# Side-chain replacements in a minibinder against a bacterial Hsp90 activator homologue

The starting design is a 67-residue minibinder that sits with helices 1 and 4 against its target, a bacterial Activator of Hsp90 ATPase homologue 1/2-like C-terminal domain-containing protein. Every structure and binding outcome here comes from computational prediction, not measurement.

Target sequence: MTERSVVHSTFVIERLYPAAPSKVFFALSNPDAKRHWFTDPGNPMPSRYELDFRVGGKEINAGGPKDGPIHVYTATYWDIVPDQRIVYSYDMLFGDIRISVSLATIELFAEDKSTRLVLTEQGAFLDGHDTSGTREHGTGVLLDLLGKFLRIET

Starting design: RLTVAEIFNLFMDGADLYSPDDLRDDDKLREAVAELSGDADADGSDEERRNFDEAVRLARGYVESRR

Here is the predicted structure of the unmutated complex.
Amino acid sequence: MTERSVVHSTFVIERLYPAAPSKVFFALSNPDAKRHWFTDPGNPMPSRYELDFRVGGKEINAGGPKDGPIHVYTATYWDIVPDQRIVYSYDMLFGDIRISVSLATIELFAEDKSTRLVLTEQGAFLDGHDTSGTREHGTGVLLDLLGKFLRIET
Amino acid sequence: RLTVAEIFNLFMDGADLYSPDDLRDDDKLREAVAELSGDADADGSDEERRNFDEAVRLARGYVESRR
Repeated sequence: MTERSVVHSTFVIERLYPAAPSKVFFALSNPDAKRHWFTDPGNPMPSRYELDFRVGGKEINAGGPKDGPIHVYTATYWDIVPDQRIVYSYDMLFGDIRISVSLATIELFAEDKSTRLVLTEQGAFLDGHDTSGTREHGTGVLLDLLGKFLRIET
Repeated sequence: RLTVAEIFNLFMDGADLYSPDDLRDDDKLREAVAELSGDADADGSDEERRNFDEAVRLARGYVESRR
């Protein structure tokens, strides 16, 4: 039997994107745009992605190896200020086990022709199934993928 | 071959060269995306056509979101 525990932690990630806040916000809020960059780094082809981007709306991202357990990200949106702020909560399942629950806030600040994005996440990491450090790293990878989506590459 | 993201970003970089009313017309929006992306509008393979069509869909979503 796994010993029961909860570890609470907060992390902050900042990125500077060469795009106006409206373009960054579109990439975060439009289901068709978001599915181009919001992928599991280990499993880039999710079996299910849905986004209802409104207060009270849900987001689900489920995927995994063909014959293995799946990861399920499920989010609820609580506060939305266009081009400026998104507040949402989410949990993460691995198979049928809940490994964490988080509150996340994304803030966008215009800087000339660029946007400074600040993501703040507060999480409860359950029974040692995952850590804040691992979550912070994976979230940083996703924000780097967002950056690639927002740039023209040659 | 340009990817969906590349076509969409070329549109986004030049969209202010077009009137907002023109970009709300489906045919004119598609022409703007083609012009700004160097005629990525499916003169080639099925993949190129799909990428262009997807990028136009993203562009339409962006224009509508700014209403």

On binder helix 1, Val4, Ala5, Phe8, Leu10 and Met12 rest against the target's His36, Phe149, Phe26, Ile152 and Lys23, respectively, while Asn9 hydrogen-bonds to target side-chain and backbone groups. On helix 4, Leu58 and Tyr62 lie against the target's helices, Glu54 hydrogen-bonds to its His36, and Arg57 and Arg66 form salt bridges with its Asp32 and Asp83.

Each step modifies the working design, the best so far, which is initially this starting design.

## Step 1: N9H

Following N9H, predicted binding is greatly reduced. Asn9, on binder helix 1, hydrogen-bonds to the target's Lys23 and the backbone of its Phe149 and Arg151, and touches Leu150 and Ile152. The histidine variant has no reliable placement on the target. A bulkier ring probably cannot reproduce the amide's hydrogen-bond geometry, and Asn9 stays.

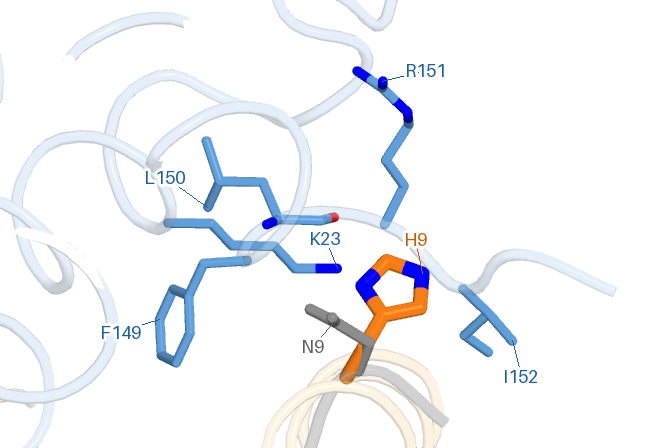
N9H beside target Lys23, Phe149, Leu150, Arg151 and Ile152, with the old side chain gray, the new one orange and target residues blue. The close-ups each come from a single predicted structure, whose polar contacts are dashed; a bond that most other predictions lack is treated as absent in the text.

## Step 2: E54K, L58Y and Y62L

Computed for E54K, L58Y and Y62L together: much weaker binding. On binder helix 4, Glu54 hydrogen-bonds to the target's His36, Leu58 nestles among its Asp32, Ala33, His36 and Phe149, and Tyr62 covers its Phe26 and hydrogen-bonds to its Ser22. No dependable complex emerges. Charge reversal, added bulk or the lost ring could each be responsible, and none of the replacements is kept.

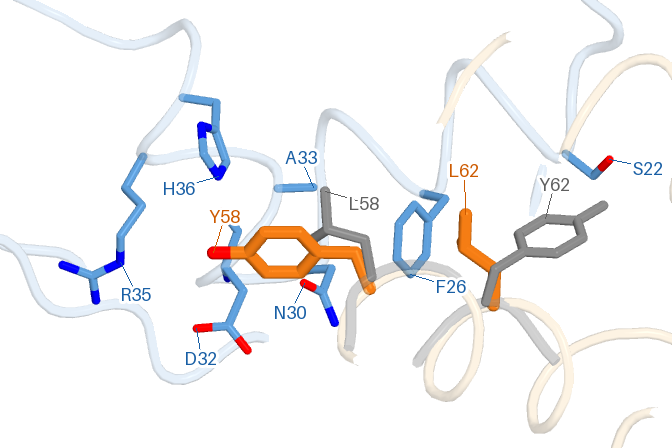
L58Y and Y62L, laid onto the earlier design's pose, near target Ser22, Phe26, Asp32, Ala33 and His36.

## Step 3: S65P

The S65P variant is predicted to bind less strongly. Ser65, near the end of binder helix 4, only grazes the target's Phe26, yet the proline variant's position is uncertain. Proline lacks a backbone amide hydrogen and may distort the helix beside the binder's Tyr62 and Arg66. Serine remains.

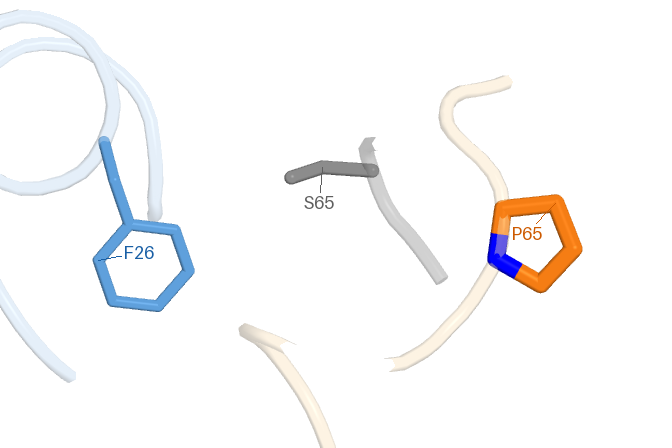
S65P beside target Phe26.

## Step 4: S65E

Predicted binding after S65E is far worse than that of the working design. The binder's light contact with target Phe26 gives way to an unresolved binding arrangement. Glutamate suits helices, so the likelier problem is a longer, charged side chain beside an aromatic surface. Ser65 stays.

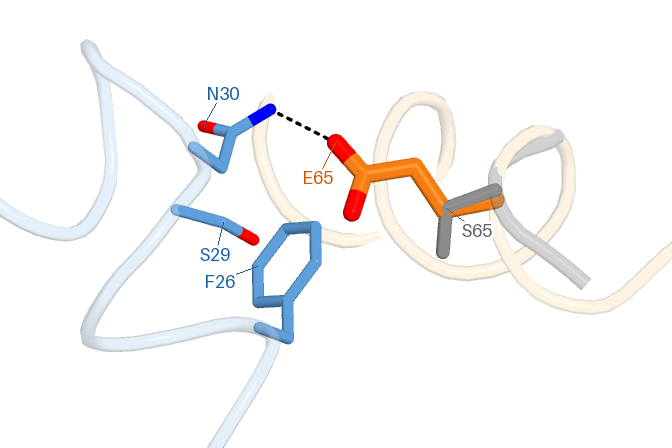
S65E near target Phe26, Ser29 and Asn30.

## Step 5: R57K

The modelled grip of the R57K variant tightens greatly. On binder helix 4, arginine and lysine both lie against the target's Asp32 and form a salt bridge with it, so the contacts do not explain the gain. Lysine's smaller charged group may simply fit better. R57K enters the working design.

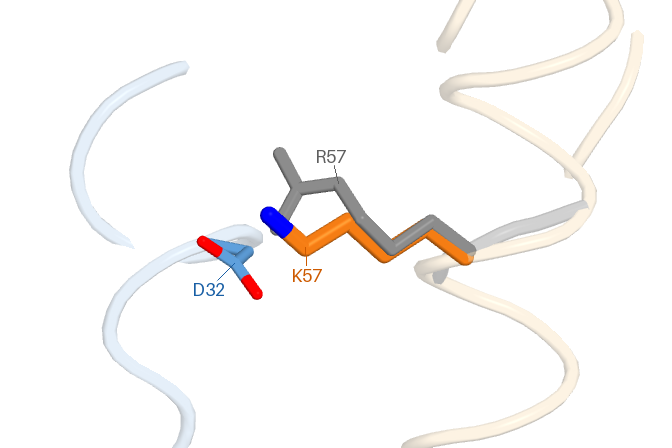
R57K beside target Asp32.

## Step 6: L58R

Following L58R, predicted binding falls sharply. In the working design, Leu58 sits against the target's Asp32, Ala33 and Phe149; with arginine, the binder cannot be placed with confidence. Although Asp32 offers an opposite charge, this partly nonpolar site probably accommodates a long, charged side chain poorly. Leucine is retained.

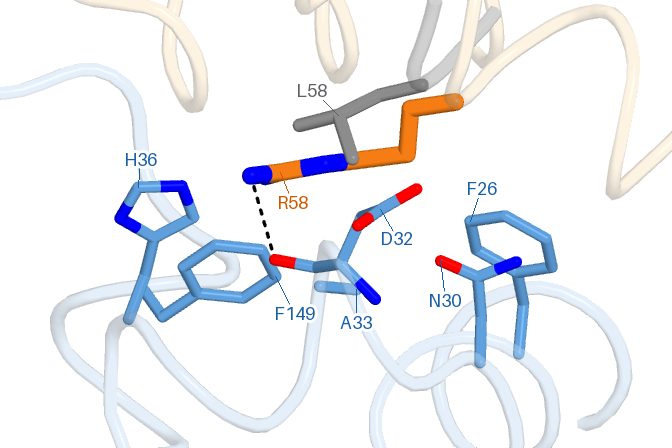
L58R among target Asp32, Ala33, His36 and Phe149.

## Step 7: G61K

Computed for G61K: much weaker binding. Gly61, on binder helix 4, just brushes the target's Phe26 and Asn30, and the lysine variant yields no trustworthy complex. A glycine with little contact can still matter, here perhaps because having no side chain lets the helix approach closely. Gly61 stays.

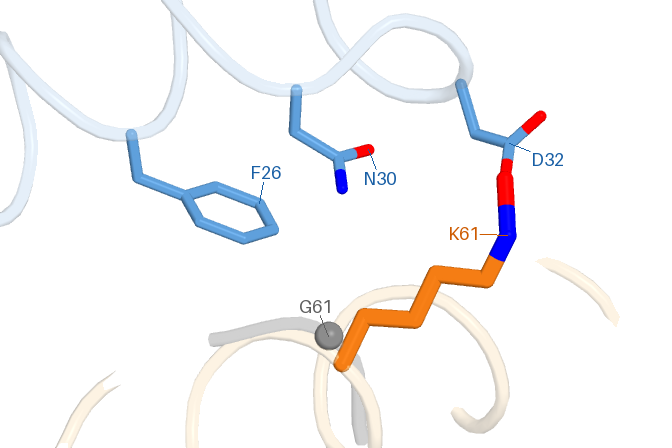
G61K near target Phe26, Asn30 and Asp32.

## Step 8: A5L

The A5L variant is expected to bind far less strongly. Ala5, on binder helix 1, presses its methyl group against the target's Phe149, whereas leucine leaves the binder without a reliable position. Nonpolar chemistry suits a phenyl ring, but leucine may reach too far for the available space. The replacement is dropped.

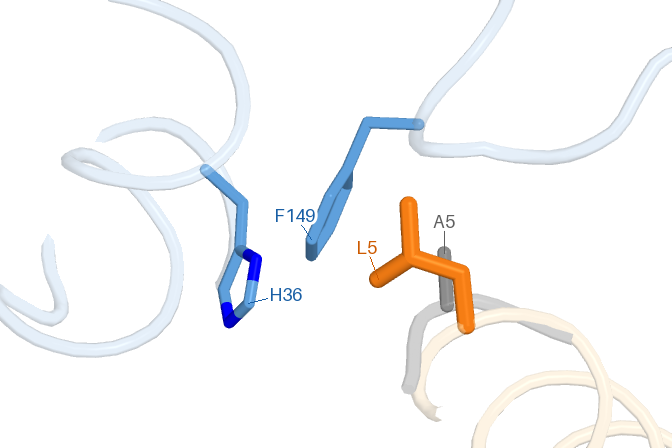
A5L beside target His36 and Phe149.

## Step 9: L58Q

Predicted binding after L58Q is far worse than that of the working design. Leucine's fit against target Asp32, Ala33 and Phe149 gives way to an uncertain arrangement. Glutamine is uncharged and similar in size, which suggests that the site needs leucine's nonpolar, branched shape. Leu58 remains.

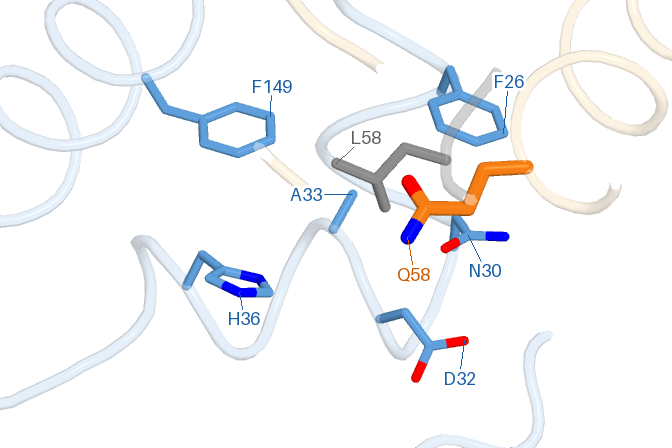
L58Q among target Asp32, Ala33, His36 and Phe149.

## Step 10: L58P

The modelled grip of the L58P variant loosens drastically, and no convincing complex forms. Proline is largely nonpolar, but it probably cannot reach target Asp32, Ala33 and Phe149 as leucine does, and it may kink binder helix 4. Leucine is kept again.

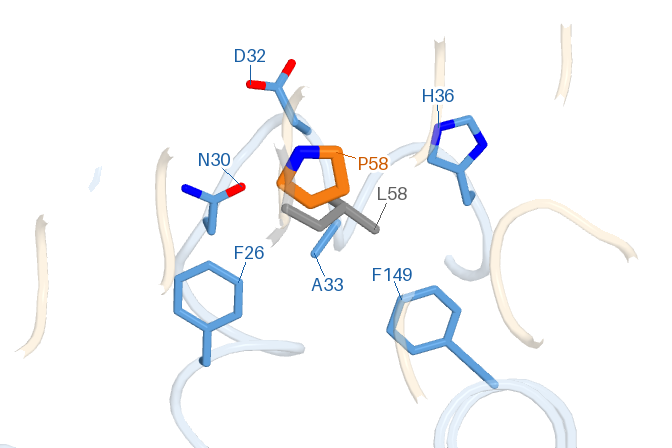
L58P among target Asp32, Ala33, His36 and Phe149.

## Step 11: V4A

Following V4A, predicted binding is enhanced. Val4, early in binder helix 1, leans on the target's His36, which alanine only skims. Less contact does not obviously explain a gain, though alanine favors helices more than valine does and may ease crowding. V4A joins R57K in the working design.

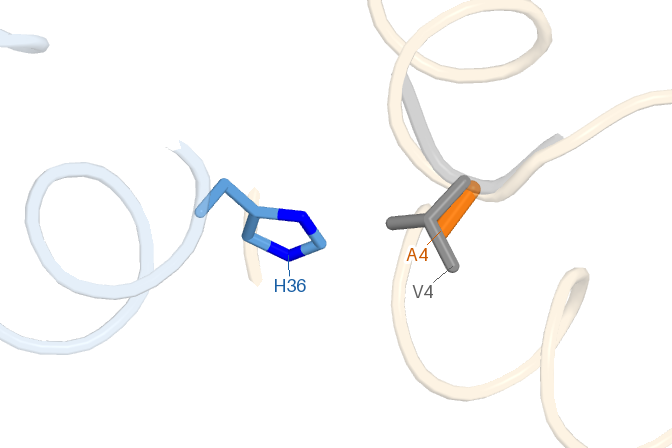
V4A beside target His36.

## Step 12: A5V, D39F and Y62F

Computed for A5V, D39F and Y62F together: tighter binding. The binder's Val5 keeps alanine's contact with target Phe149 and adds His36. Valine is shorter than the leucine tried earlier, and the neighboring V4A may have made room. Binder position 39, in a loop, has no persistent target contact before or after. Phe62 loses tyrosine's hydrogen bond to target Ser22 but still lies against Ser22 and Phe26, so the hydroxyl appears dispensable.

Elsewhere, the binder's Glu6 and Asp13 gain contacts with target Glu153 and Ile152, respectively. No single replacement can be credited, and all three are carried forward.

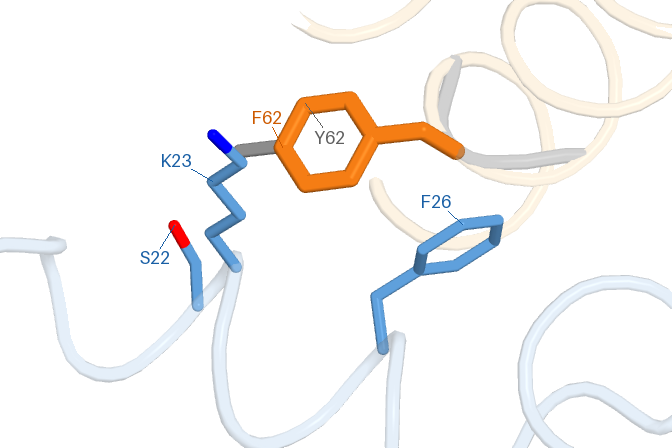
Y62F near target Ser22, Lys23 and Phe26.

## Step 13: E6R

The E6R variant is predicted to bind about as strongly as the working design. Both side chains on binder helix 1 touch the target's Glu153, and arginine forms no salt bridge despite its complementary charge. Charge seems to matter little here, perhaps because water screens it. Glu6 stays.

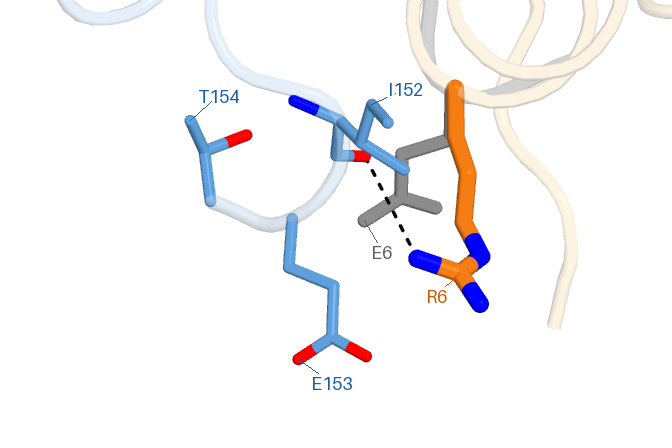
E6R near target Ile152, Glu153 and Thr154.

## Step 14: L2G, E6K and F62K

Predicted binding after L2G, E6K and F62K is far worse than that of the working design. Beforehand, the binder's loop residue Leu2 grazes target Thr154, Glu6 touches Glu153, and Phe62 covers Ser22 and Phe26. Afterwards, the complex is poorly defined. Since position 6 tolerates a positive charge, losing the ring at 62 is a plausible cause, although it is not tested alone. All three are discarded.

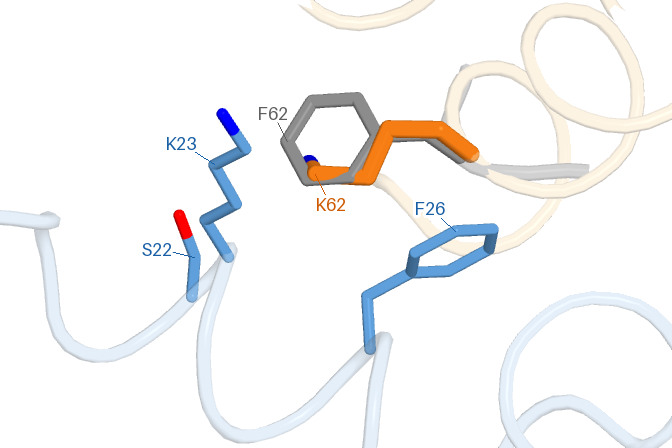
F62K near target Ser22, Lys23 and Phe26.

## Step 15: A40D

The modelled grip of the A40D variant neither tightens nor loosens appreciably. Neither residue at this binder loop position makes lasting target contact, which may explain the tolerance. The binder's Glu6 and Asn9 lose their packing against target Glu153 and Arg151, respectively, at no evident cost. Ala40 stays.

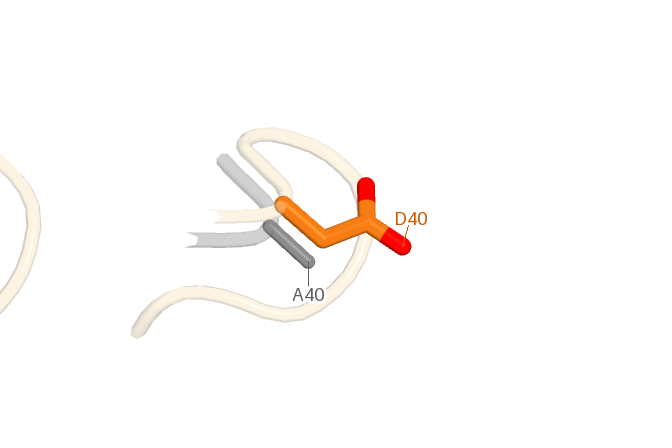
A40D, with no target residue close enough to be drawn.

## Step 16: M12D

Following M12D, predicted binding is reduced. Met12, on binder helix 1, lies against the target's Lys23; aspartate keeps that contact and adds a salt bridge. The binder's Phe8 and Phe62 also gain contact with Lys23, but packing is lost between Glu6 and target Glu153, Asn9 and target Arg151, and Phe62 and target Ser22. The salt bridge may not repay the loss of methionine's nonpolar surface and helix preference. Met12 remains.

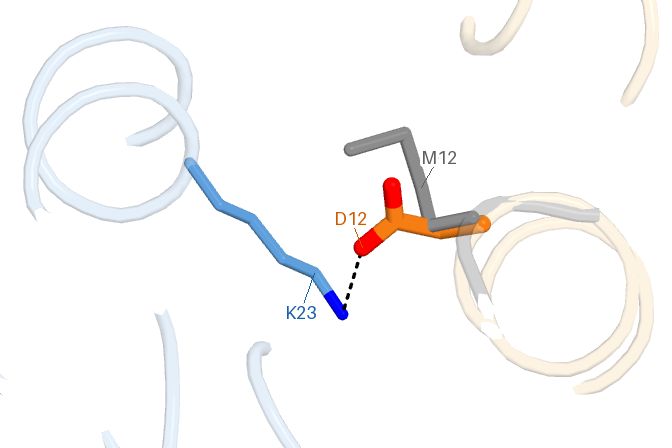
M12D beside target Lys23.

## Step 17: N9S

Computed for N9S: much weaker binding. The binder's Asn9 still hydrogen-bonds to target Lys23 and the backbone of Phe149 and Arg151, while the serine variant has no dependable placement. Serine is probably too short to span these partners. Together with the histidine result, this points to a need for asparagine's particular reach and amide group, and Asn9 is kept.

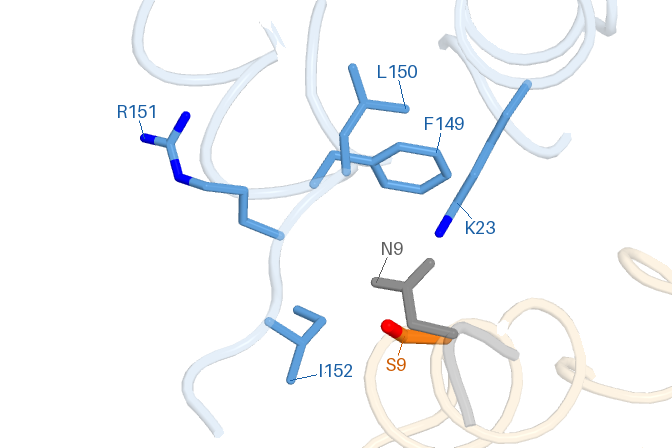
N9S beside target Lys23, Phe149, Leu150, Arg151 and Ile152.

## The final design

The best design overall comes from step 12 and carries V4A, A5V, D39F, R57K and Y62F. Its interface is confidently modelled, and it is predicted to bind far better than the starting design.

Final sequence: RLTAVEIFNLFMDGADLYSPDDLRDDDKLREAVAELSGFADADGSDEERRNFDEAVKLARGFVESRR

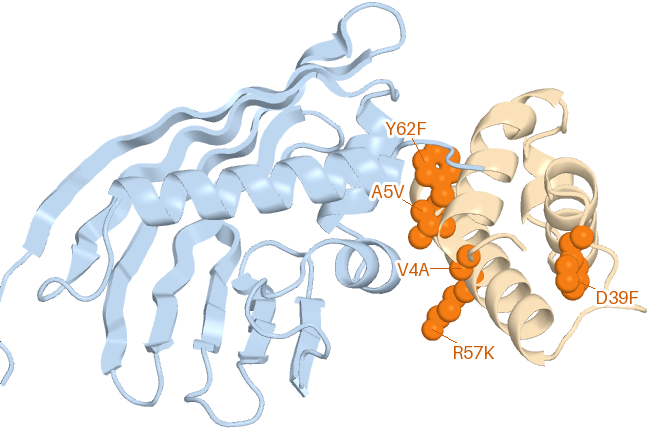
The whole final complex, with the target pale blue, the binder pale orange and side chains that differ from the start as orange spheres.

## What this target wants from a binder

On binder helix 1, the predictions favor asparagine at 9, bonded to target Lys23 and the backbone of Phe149 and Arg151. They also favor compact nonpolar residues near target His36 and Phe149, with alanine at 4 and valine or alanine at 5, and methionine over aspartate at 12.

On helix 4, they favor lysine at 57 opposite target Asp32, leucine at 58 against Asp32, Ala33 and His36, and small residues at 61 and 65. An aromatic ring at 62 over target Phe26 also appears preferred, though that evidence comes only from combined replacements. The binder's Phe8, Leu10, Glu54 and Arg66 hold their interface contacts in the final design but are never tested alone. Positions 6 and 40 appear tolerant.

The predictions argue against histidine or serine at 9, leucine at 5, polar residues at 58, long charged side chains at 61 or 65, and proline in helix 4. At this site, they seem to reward a close fit more than an additional pairing of charges.